The target is the Lcl C-terminal domain-containing protein from Leptospira.

Target sequence: MKWGRVFLPWFFLGVLSVNAYTGPFTNIGDGTVLDQKSGLVWQRCASGQGSAGDSYTDCSVGAANAVAWTAALAYCNSLNLGGGGWRLPSVKELVSLVDYSKTASPFINQTFFPNAADSYWTSTTHPSGSYKFQAYQVIFTSGTYDTFDKATSAVRVRCVR

Starting minibinder: QSAEERRLKQAQMESGLDYMDRFEEKGIPIDDEIDDLLNRALQAKNPEELKEVEKELEEKLNQ

Predicted structure:
């Protein structure tokens, strides 16, 4: 299921209201967040942030890891946080966390995803054959997405299951 | 950001993702020309420019 594309009207711009905000969310308390709309479970703190010792309260322990794309994939696939089954989100999944109801950066619900970094990898490779060395990232400081070189260790990771 | 700017940003994001899916559904490969249109949609400065780019994207879908 893709929140931005419930395909029956793939035109989410149709007569149904466009929802400018995200959630509702549930903080599970084990470092994970349930998005009640999509049923997806998200990492509350990004890779490198947070601690079980403080129940991932504000994600202030540590710092968000900036890694290359293949390391982002490997990190999510190996993550055990409230269980396994984690993966790097698709661009559509990660865009579902962009909160357009906010008036100031970062454009994400900071109650549920505190201390968010600038940008995060997605599993979605650039669609053009000429640019397969790039993948999409979502940029919460500007509320948009673009593509970036898979080999550059400059983008952060937030896993989903 | 003004409410108008936020609405434009949301429209750009939704449009880009929607067209990527529609090309995939029709089996139309995204070549460099279509990729350029998708980037122009994300960069649109106002709703009129976005609509103009979307018209070009629709033409590509229907070829």
């Amino acid at each position: 299921m893709k929140w931005g594309r419930v395909f029956l009207p793939w035109f989410f711009l149709g007569v149904l209201s466009v929802n400018a905000y995200t959630g509702p969310f549930t903080n599970i308390g084990d470092g994970t967040v349930l998005d009640q709309k999509s049923g997806l479970v998200w990492q509350r703190c990004a890779s490198g942030q947070g601690s079980a010792g403080d129940s991932y309260t504000d994600c202030s322990v540590g710092a968000a890891n900036a890694v290359a794309w293949t390391a982002a994939l490997a990190y999510c696939n190996s993550l055990n946080l409230g269980g396994g089954g984690w993966r790097l989100p698709s661009v559509k999944e990660l865009v579902s966390l962009v909160d357009y109801s906010k008036t100031a950066s970062p454009f994400i619900n900071q109650t549920f995803f505190p201390n968010a970094a600038d940008s995060y990898w997605t599993s979605t490779t650039h669609p053009s054959g000429s640019y397969k060395f790039q993948a999409y990232q979502v940029i919460f400081t500007s509320g948009t997405y673009d593509t970036f070189d898979k080999a550059t260790s400059a983008v952060r990771v937030r896993c989903v299951r | 950001q003004s409410a108008e700017e936020r609405r434009l940003k949301q429209a750009q994001m939704e449009s880009g993702l929607d067209y990527m899916d529609r090309f995939e559904e029709k089996g139309i490969p995204i070549d460099d020309e279509i990729d350029d249109l998708l980037n122009r949609a994300l960069q649109a400065k106002n709703p009129e420019e976005l609509k103009e780019v979307e018209k070009e994207l629709e033409e590509k879908l229907n070829q």

All structures and binding outcomes here are computed predictions, not laboratory measurements.

In the binder's first helix, Gln10 hydrogen-bonds to the backbone of target Asn19 and rests against Tyr100. Is Q10N affinity-enhancing, affinity-reducing or neutral? Strongly affinity-reducing, by prediction. No reliable bound arrangement emerges, perhaps because the shorter amide cannot reach its partner.

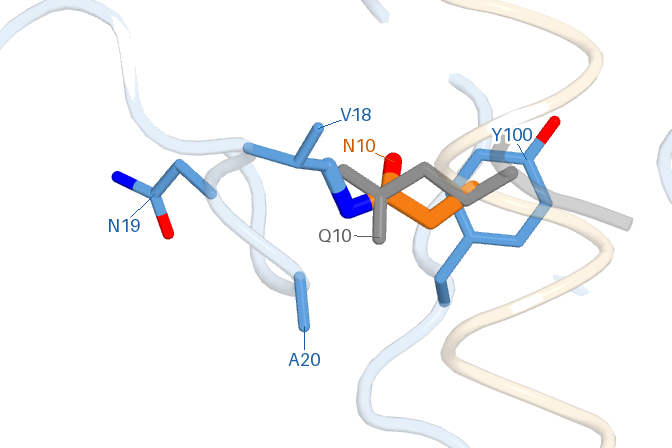
Q10N, with the old side chain gray, the new one orange, and target Val18, Asn19, Ala20 and Tyr100 blue. Only one of the repeated predictions is pictured each time, with dashes for its possible hydrogen bonds; some don't hold up in repeat predictions, and the text doesn't count them.

Leu17, also in the first helix, lies against target Val91, Lys92, Val95 and Tyr145. What happens with L17M? Predicted binding increases, and this variant becomes the parent sequence. Methionine keeps all those contacts but Val95; its unbranched chain may fit more easily.

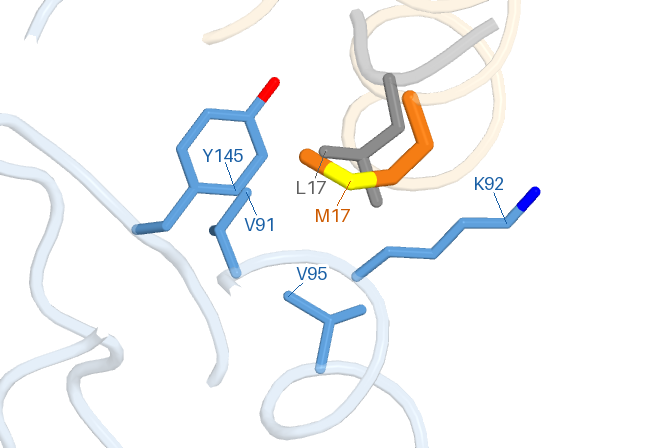
L17M beside target Val91, Lys92, Val95 and Tyr145.

Binder Gly16 grazes target Tyr145, while Met17 touches Val91, Lys92 and Tyr145. Does G16Q/M17L affect binding? It seems to: modelled binding weakens sharply, leaving no dependable pose. Leucine was accommodated in the starting design, so crowding by glutamine is the likelier cause.

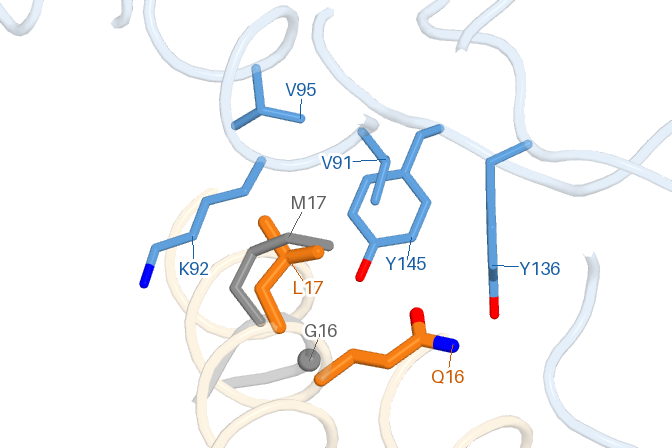
G16Q/M17L near target Val91, Lys92, Tyr136 and Tyr145.

Early in the first helix, Arg6 hydrogen-bonds to target Tyr100's backbone and touches Thr103. Would R6K make a poorer binder? Yes, a far poorer one is predicted. Lysine bonds to target Lys102's backbone instead, and binder Gln1 loses its backbone bond to Thr103. Positive charge alone apparently cannot replace arginine's broad guanidinium group.

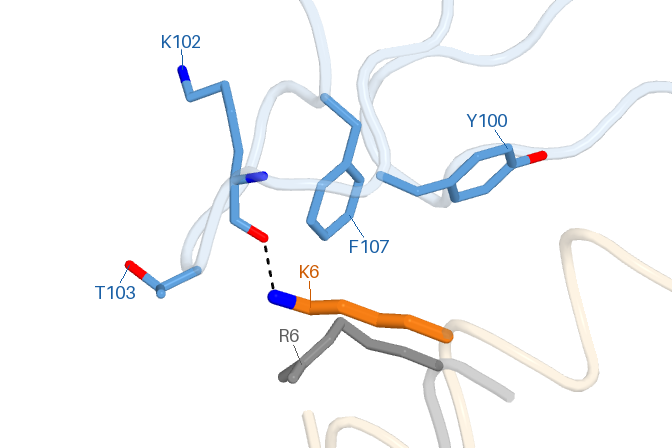
R6K with target Tyr100, Lys102 and Thr103.

Glu24, late in the first helix, has no lasting target contact. Would ordering E24Q give you a better binder? No, a worse one is expected. Glutamine makes no lasting contact either, so the contacts leave this unexplained.

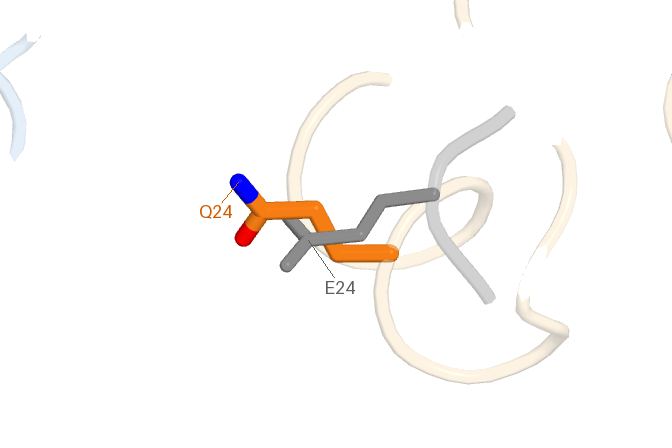
E24Q, with no target residue close enough to draw.

Binder Arg6 engages target Tyr100 and Thr103, and binder Asp21 forms a salt bridge with Lys92. How would you categorise R6S/D21Y? As greatly reducing predicted affinity. The binder finds no convincing placement; losing either polar anchor could be responsible.

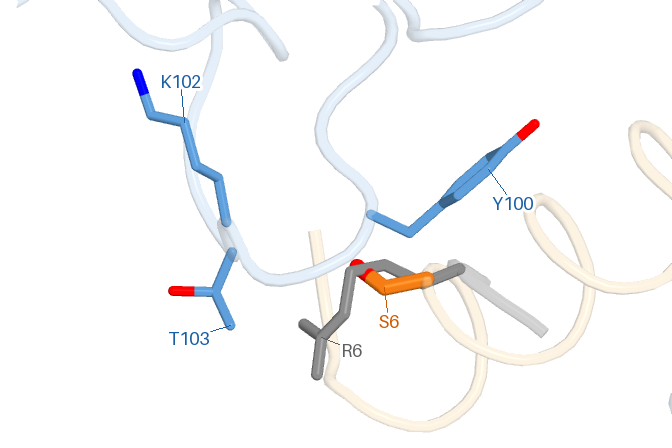
R6S with target Tyr100, Lys102 and Thr103.

Asp18 in the first helix lacks a steady partner, while Ile30 in the binder's loop touches target Pro127. What does introducing D18K/I30S do? Computed binding decreases. Ser30 still touches Pro127, and binder Met17 and Asp21 gain packing against Val95 and Lys92, respectively. Either the charge reversal or the smaller nonpolar surface might outweigh that.

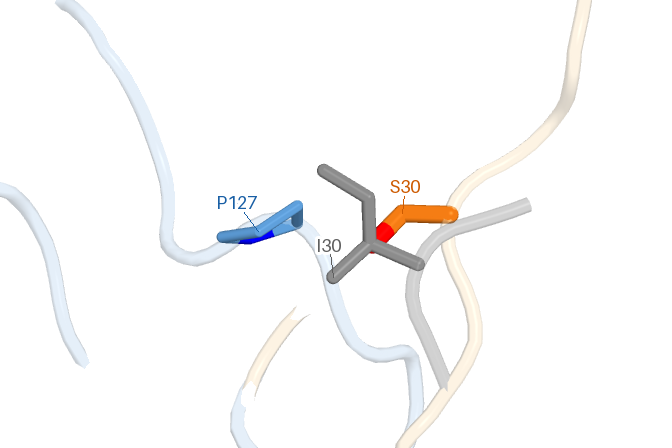
I30S beside target Pro127.

From the second helix, Leu42 leans on target Tyr145. Does L42Y matter? Apparently so: predicted binding weakens drastically. No trustworthy complex forms, suggesting too little room for another aromatic ring.

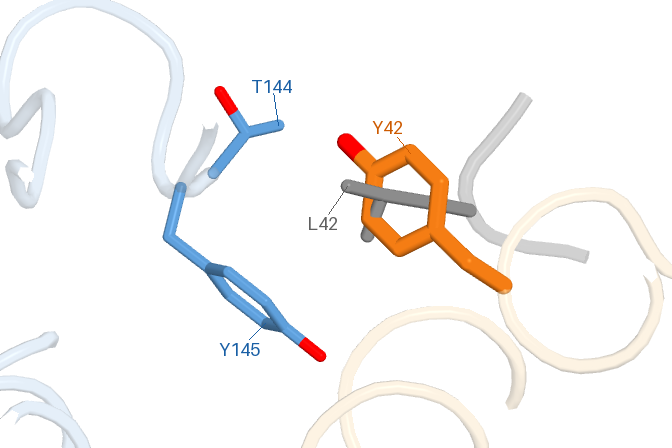
L42Y near target Thr144 and Tyr145.

Suppose R6Y replaces the arginine that meets target Tyr100 and Thr103. Is the binder poorer? Yes, poorer in the prediction. Tyrosine lies against Tyr100 and Ser101, and binder Met17 and Asp21 gain packing, but the hydrogen bonds from binder positions 1 and 6 disappear. Packing seems insufficient compensation.

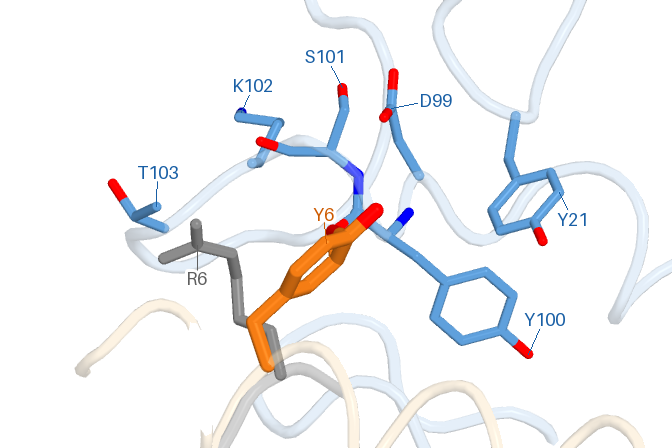
R6Y among target Tyr21, Tyr100, Ser101 and Thr103.

Would ordering L42V, which shortens the leucine against target Tyr145, improve the binder? No, it is predicted to be worse. Valine still reaches Tyr145, though probably less snugly. Together with the tyrosine variant, this suggests a preference for leucine's size.

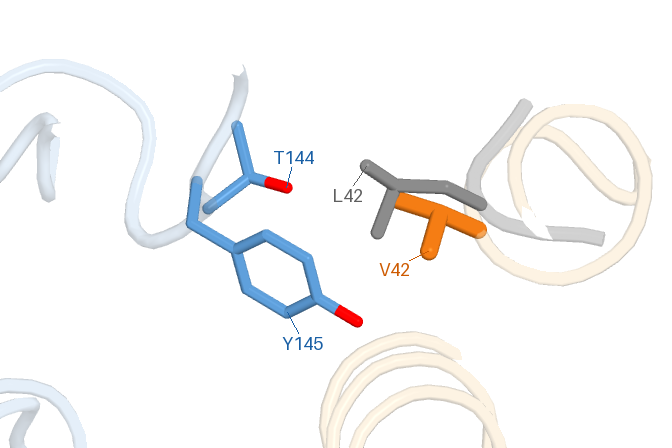
L42V near target Thr144 and Tyr145.

First-helix Lys9 touches target Tyr100 and Gly143; second-helix Asp35 rests against and hydrogen-bonds to target His126. Does K9E/D35A enhance, reduce or preserve affinity? It reduces predicted affinity severely, and the pose becomes uncertain. The reversed charge and the missing hydrogen bond are both plausible causes.

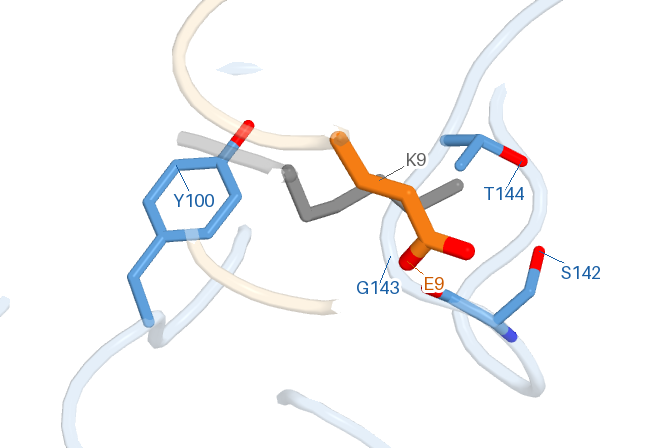
K9E beside target Tyr100, Ser142 and Gly143.

Met20 in the first helix sits against target Tyr136 and Tyr145. What happens if you introduce M20K? Modelled binding falls steeply. No credible pose remains, probably because burying a charge on this aromatic patch is costly.

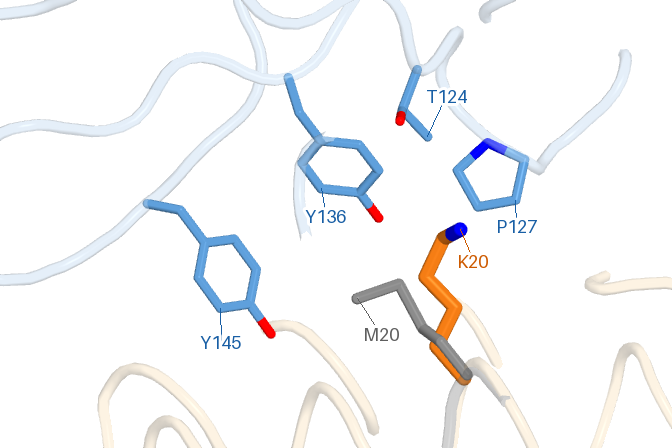
M20K laid onto the parent's pose, near target Pro127, Tyr136 and Tyr145.

Does M20F, facing the same two target tyrosines, affect binding? It seems to: predicted binding weakens. Phenylalanine keeps both contacts and adds target Pro127, while binder Met17 gains Val95. More contacts need not mean a better fit, and the rigid ring may be too bulky.

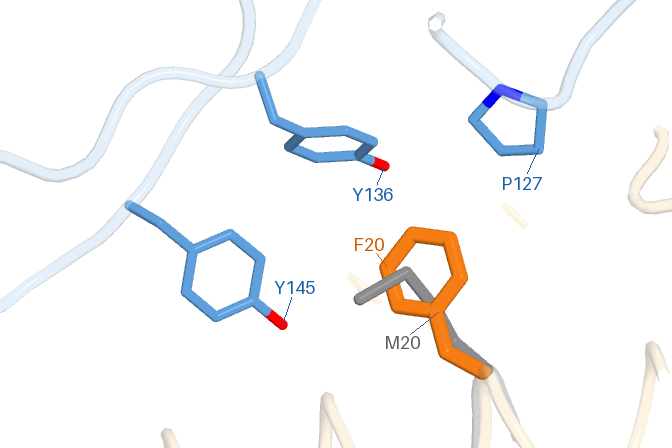
M20F with target Pro127, Tyr136 and Tyr145.

Suppose R6H is present, where arginine contacts target Tyr100 and Thr103. Would binding suffer? Yes, a poorer binder is expected. Histidine keeps Thr103 but bonds to target Lys102's backbone, and binder Gln1 loses its backbone bond. Arginine's reach may be what is missing.

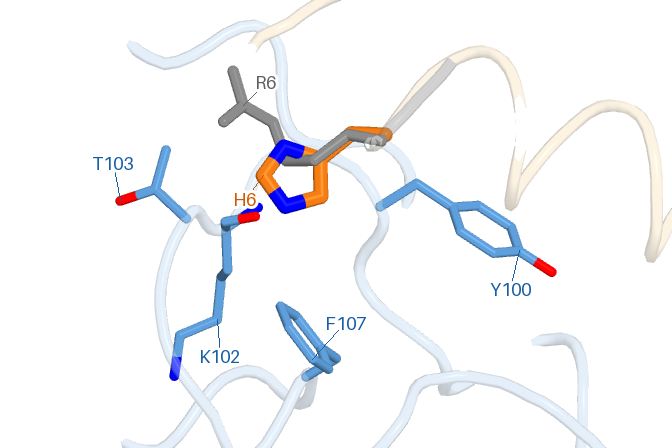
R6H with target Tyr100, Lys102 and Thr103.

Binder Met17 touches target Val91, Lys92 and Tyr145. Would ordering M17A give you a better binder? Yes, a better one is predicted, and it becomes the parent sequence. The pose shifts, setting alanine against Lys92 and Val95. Binder Arg6 gains packing with target Tyr100, Arg7 meets target Tyr21, and Gln10 bonds to Val98's backbone, although Gln1 loses its bond to Thr103. A small side chain may let the whole helix settle differently.

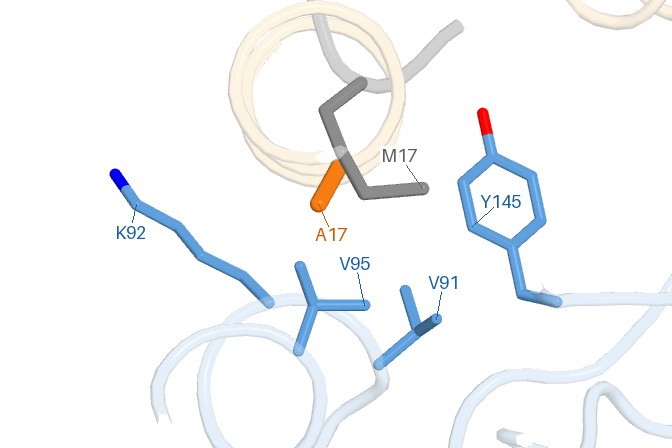
M17A beside target Val91, Lys92, Val95 and Tyr145.

With binder Ala17 now against target Lys92 and Val95, how would you categorise A17T? As strongly affinity-reducing in the prediction. No reliable pose survives; threonine's branched, polar side chain may crowd this spot, and it suits helices less well.

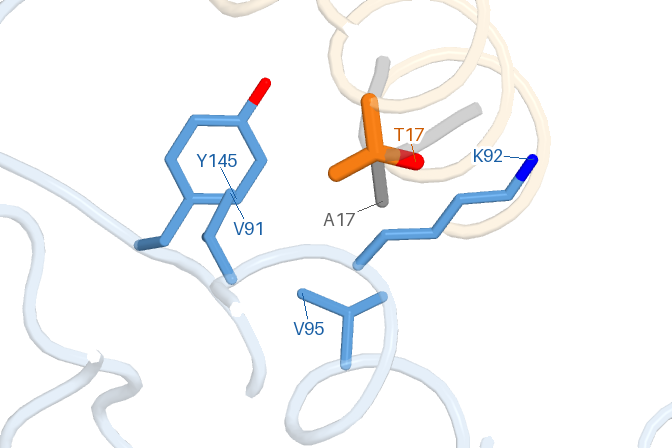
A17T beside target Val91, Lys92, Val95 and Tyr145.

Binder Gln10 now touches target Tyr21 and Tyr100 and bonds to the backbones of Val98 and Tyr100. What happens with Q10L? Computed binding drops sharply, with no well-defined complex. Leucine's side chain cannot form hydrogen bonds, which this position seems to need.

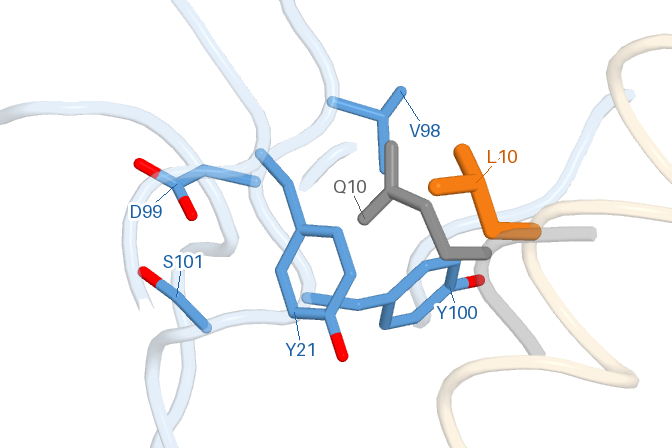
Q10L among target Tyr21, Val98 and Tyr100.

Binder Met20 now contacts target Val91, Tyr136 and Tyr145. Does M20I affect binding? It seems to: predicted binding improves, giving a new parent sequence. Isoleucine keeps these partners, and its compact nonpolar shape may fit them better. Binder Arg6 trades its Tyr100 bond and Thr103 contact for packing against target Tyr21 and Ser101, while Gln10 switches a backbone partner from Val98 to Tyr21.

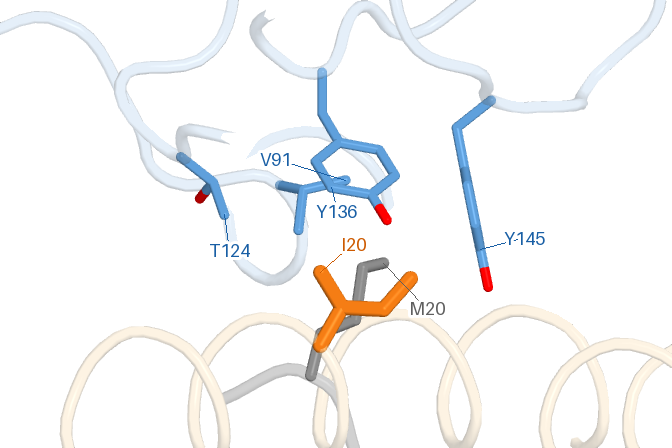
M20I with target Val91, Tyr136 and Tyr145.

In the first helix, Ala3 only brushes target Tyr21, as Gly16 does Tyr145. Would A3E/G16S make a poorer binder? No, a better one is predicted, and both mutations are kept. Glu3 rests against and hydrogen-bonds to Tyr21, and Ser16 bonds to Tyr145. Binder Leu42 regains contact with Tyr145, while Ala17's backbone loses its bond to it. Either new hydrogen bond may help, but their contributions cannot be separated.

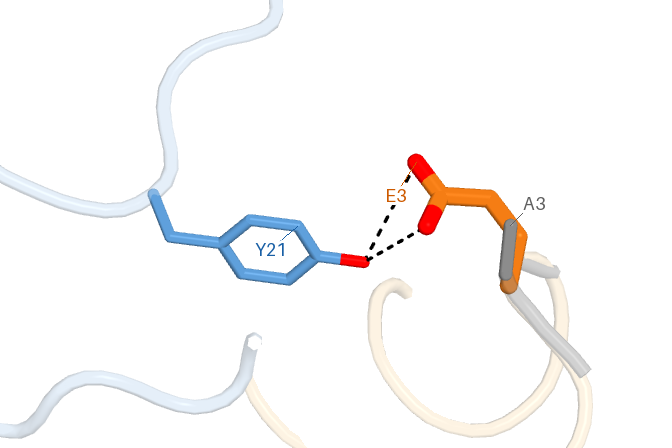
A3E beside target Tyr21.

The best design overall carries A3E/G16S/M17A/M20I and is predicted, with a confident interface, to bind far better than the start.

Final sequence: QSEEERRLKQAQMESSADYIDRFEEKGIPIDDEIDDLLNRALQAKNPEELKEVEKELEEKLNQ

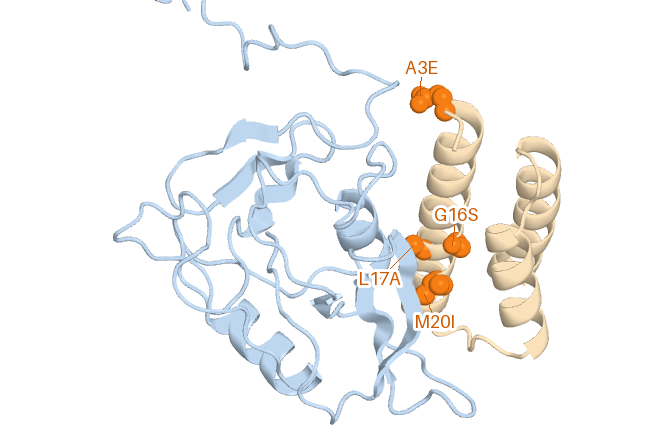
The final complex, with the target pale blue, the binder pale orange and the mutated side chains as orange spheres.

The predictions favor a helix laid across target Val91, Val95, Tyr136 and Tyr145, with a small alanine at binder position 17 and an aliphatic isoleucine at 20. Binder Met13 and Leu42 add nonpolar contact with Tyr145. Serine at 16 and glutamate at 3, favored as a pair, offer hydrogen bonds to target tyrosines.

Around target Tyr21 and Tyr100, the predictions favor keeping binder Arg6 and Gln10, whose long polar side chains outperform every replacement tried, even though their partners change as the design evolves. Acidic binder residues hold the helix's other end in the final model: Asp18 pairs with target Lys92, Asp21 bonds to Ser90, Thr124 and the Lys92 backbone, and Glu24 bonds to Thr125.

The predictions disfavor a shortened or nonpolar side chain at binder position 10, glutamine at 16, threonine at 17, lysine or phenylalanine at 20, a neutral amide at 24, and either valine or tyrosine in place of Leu42.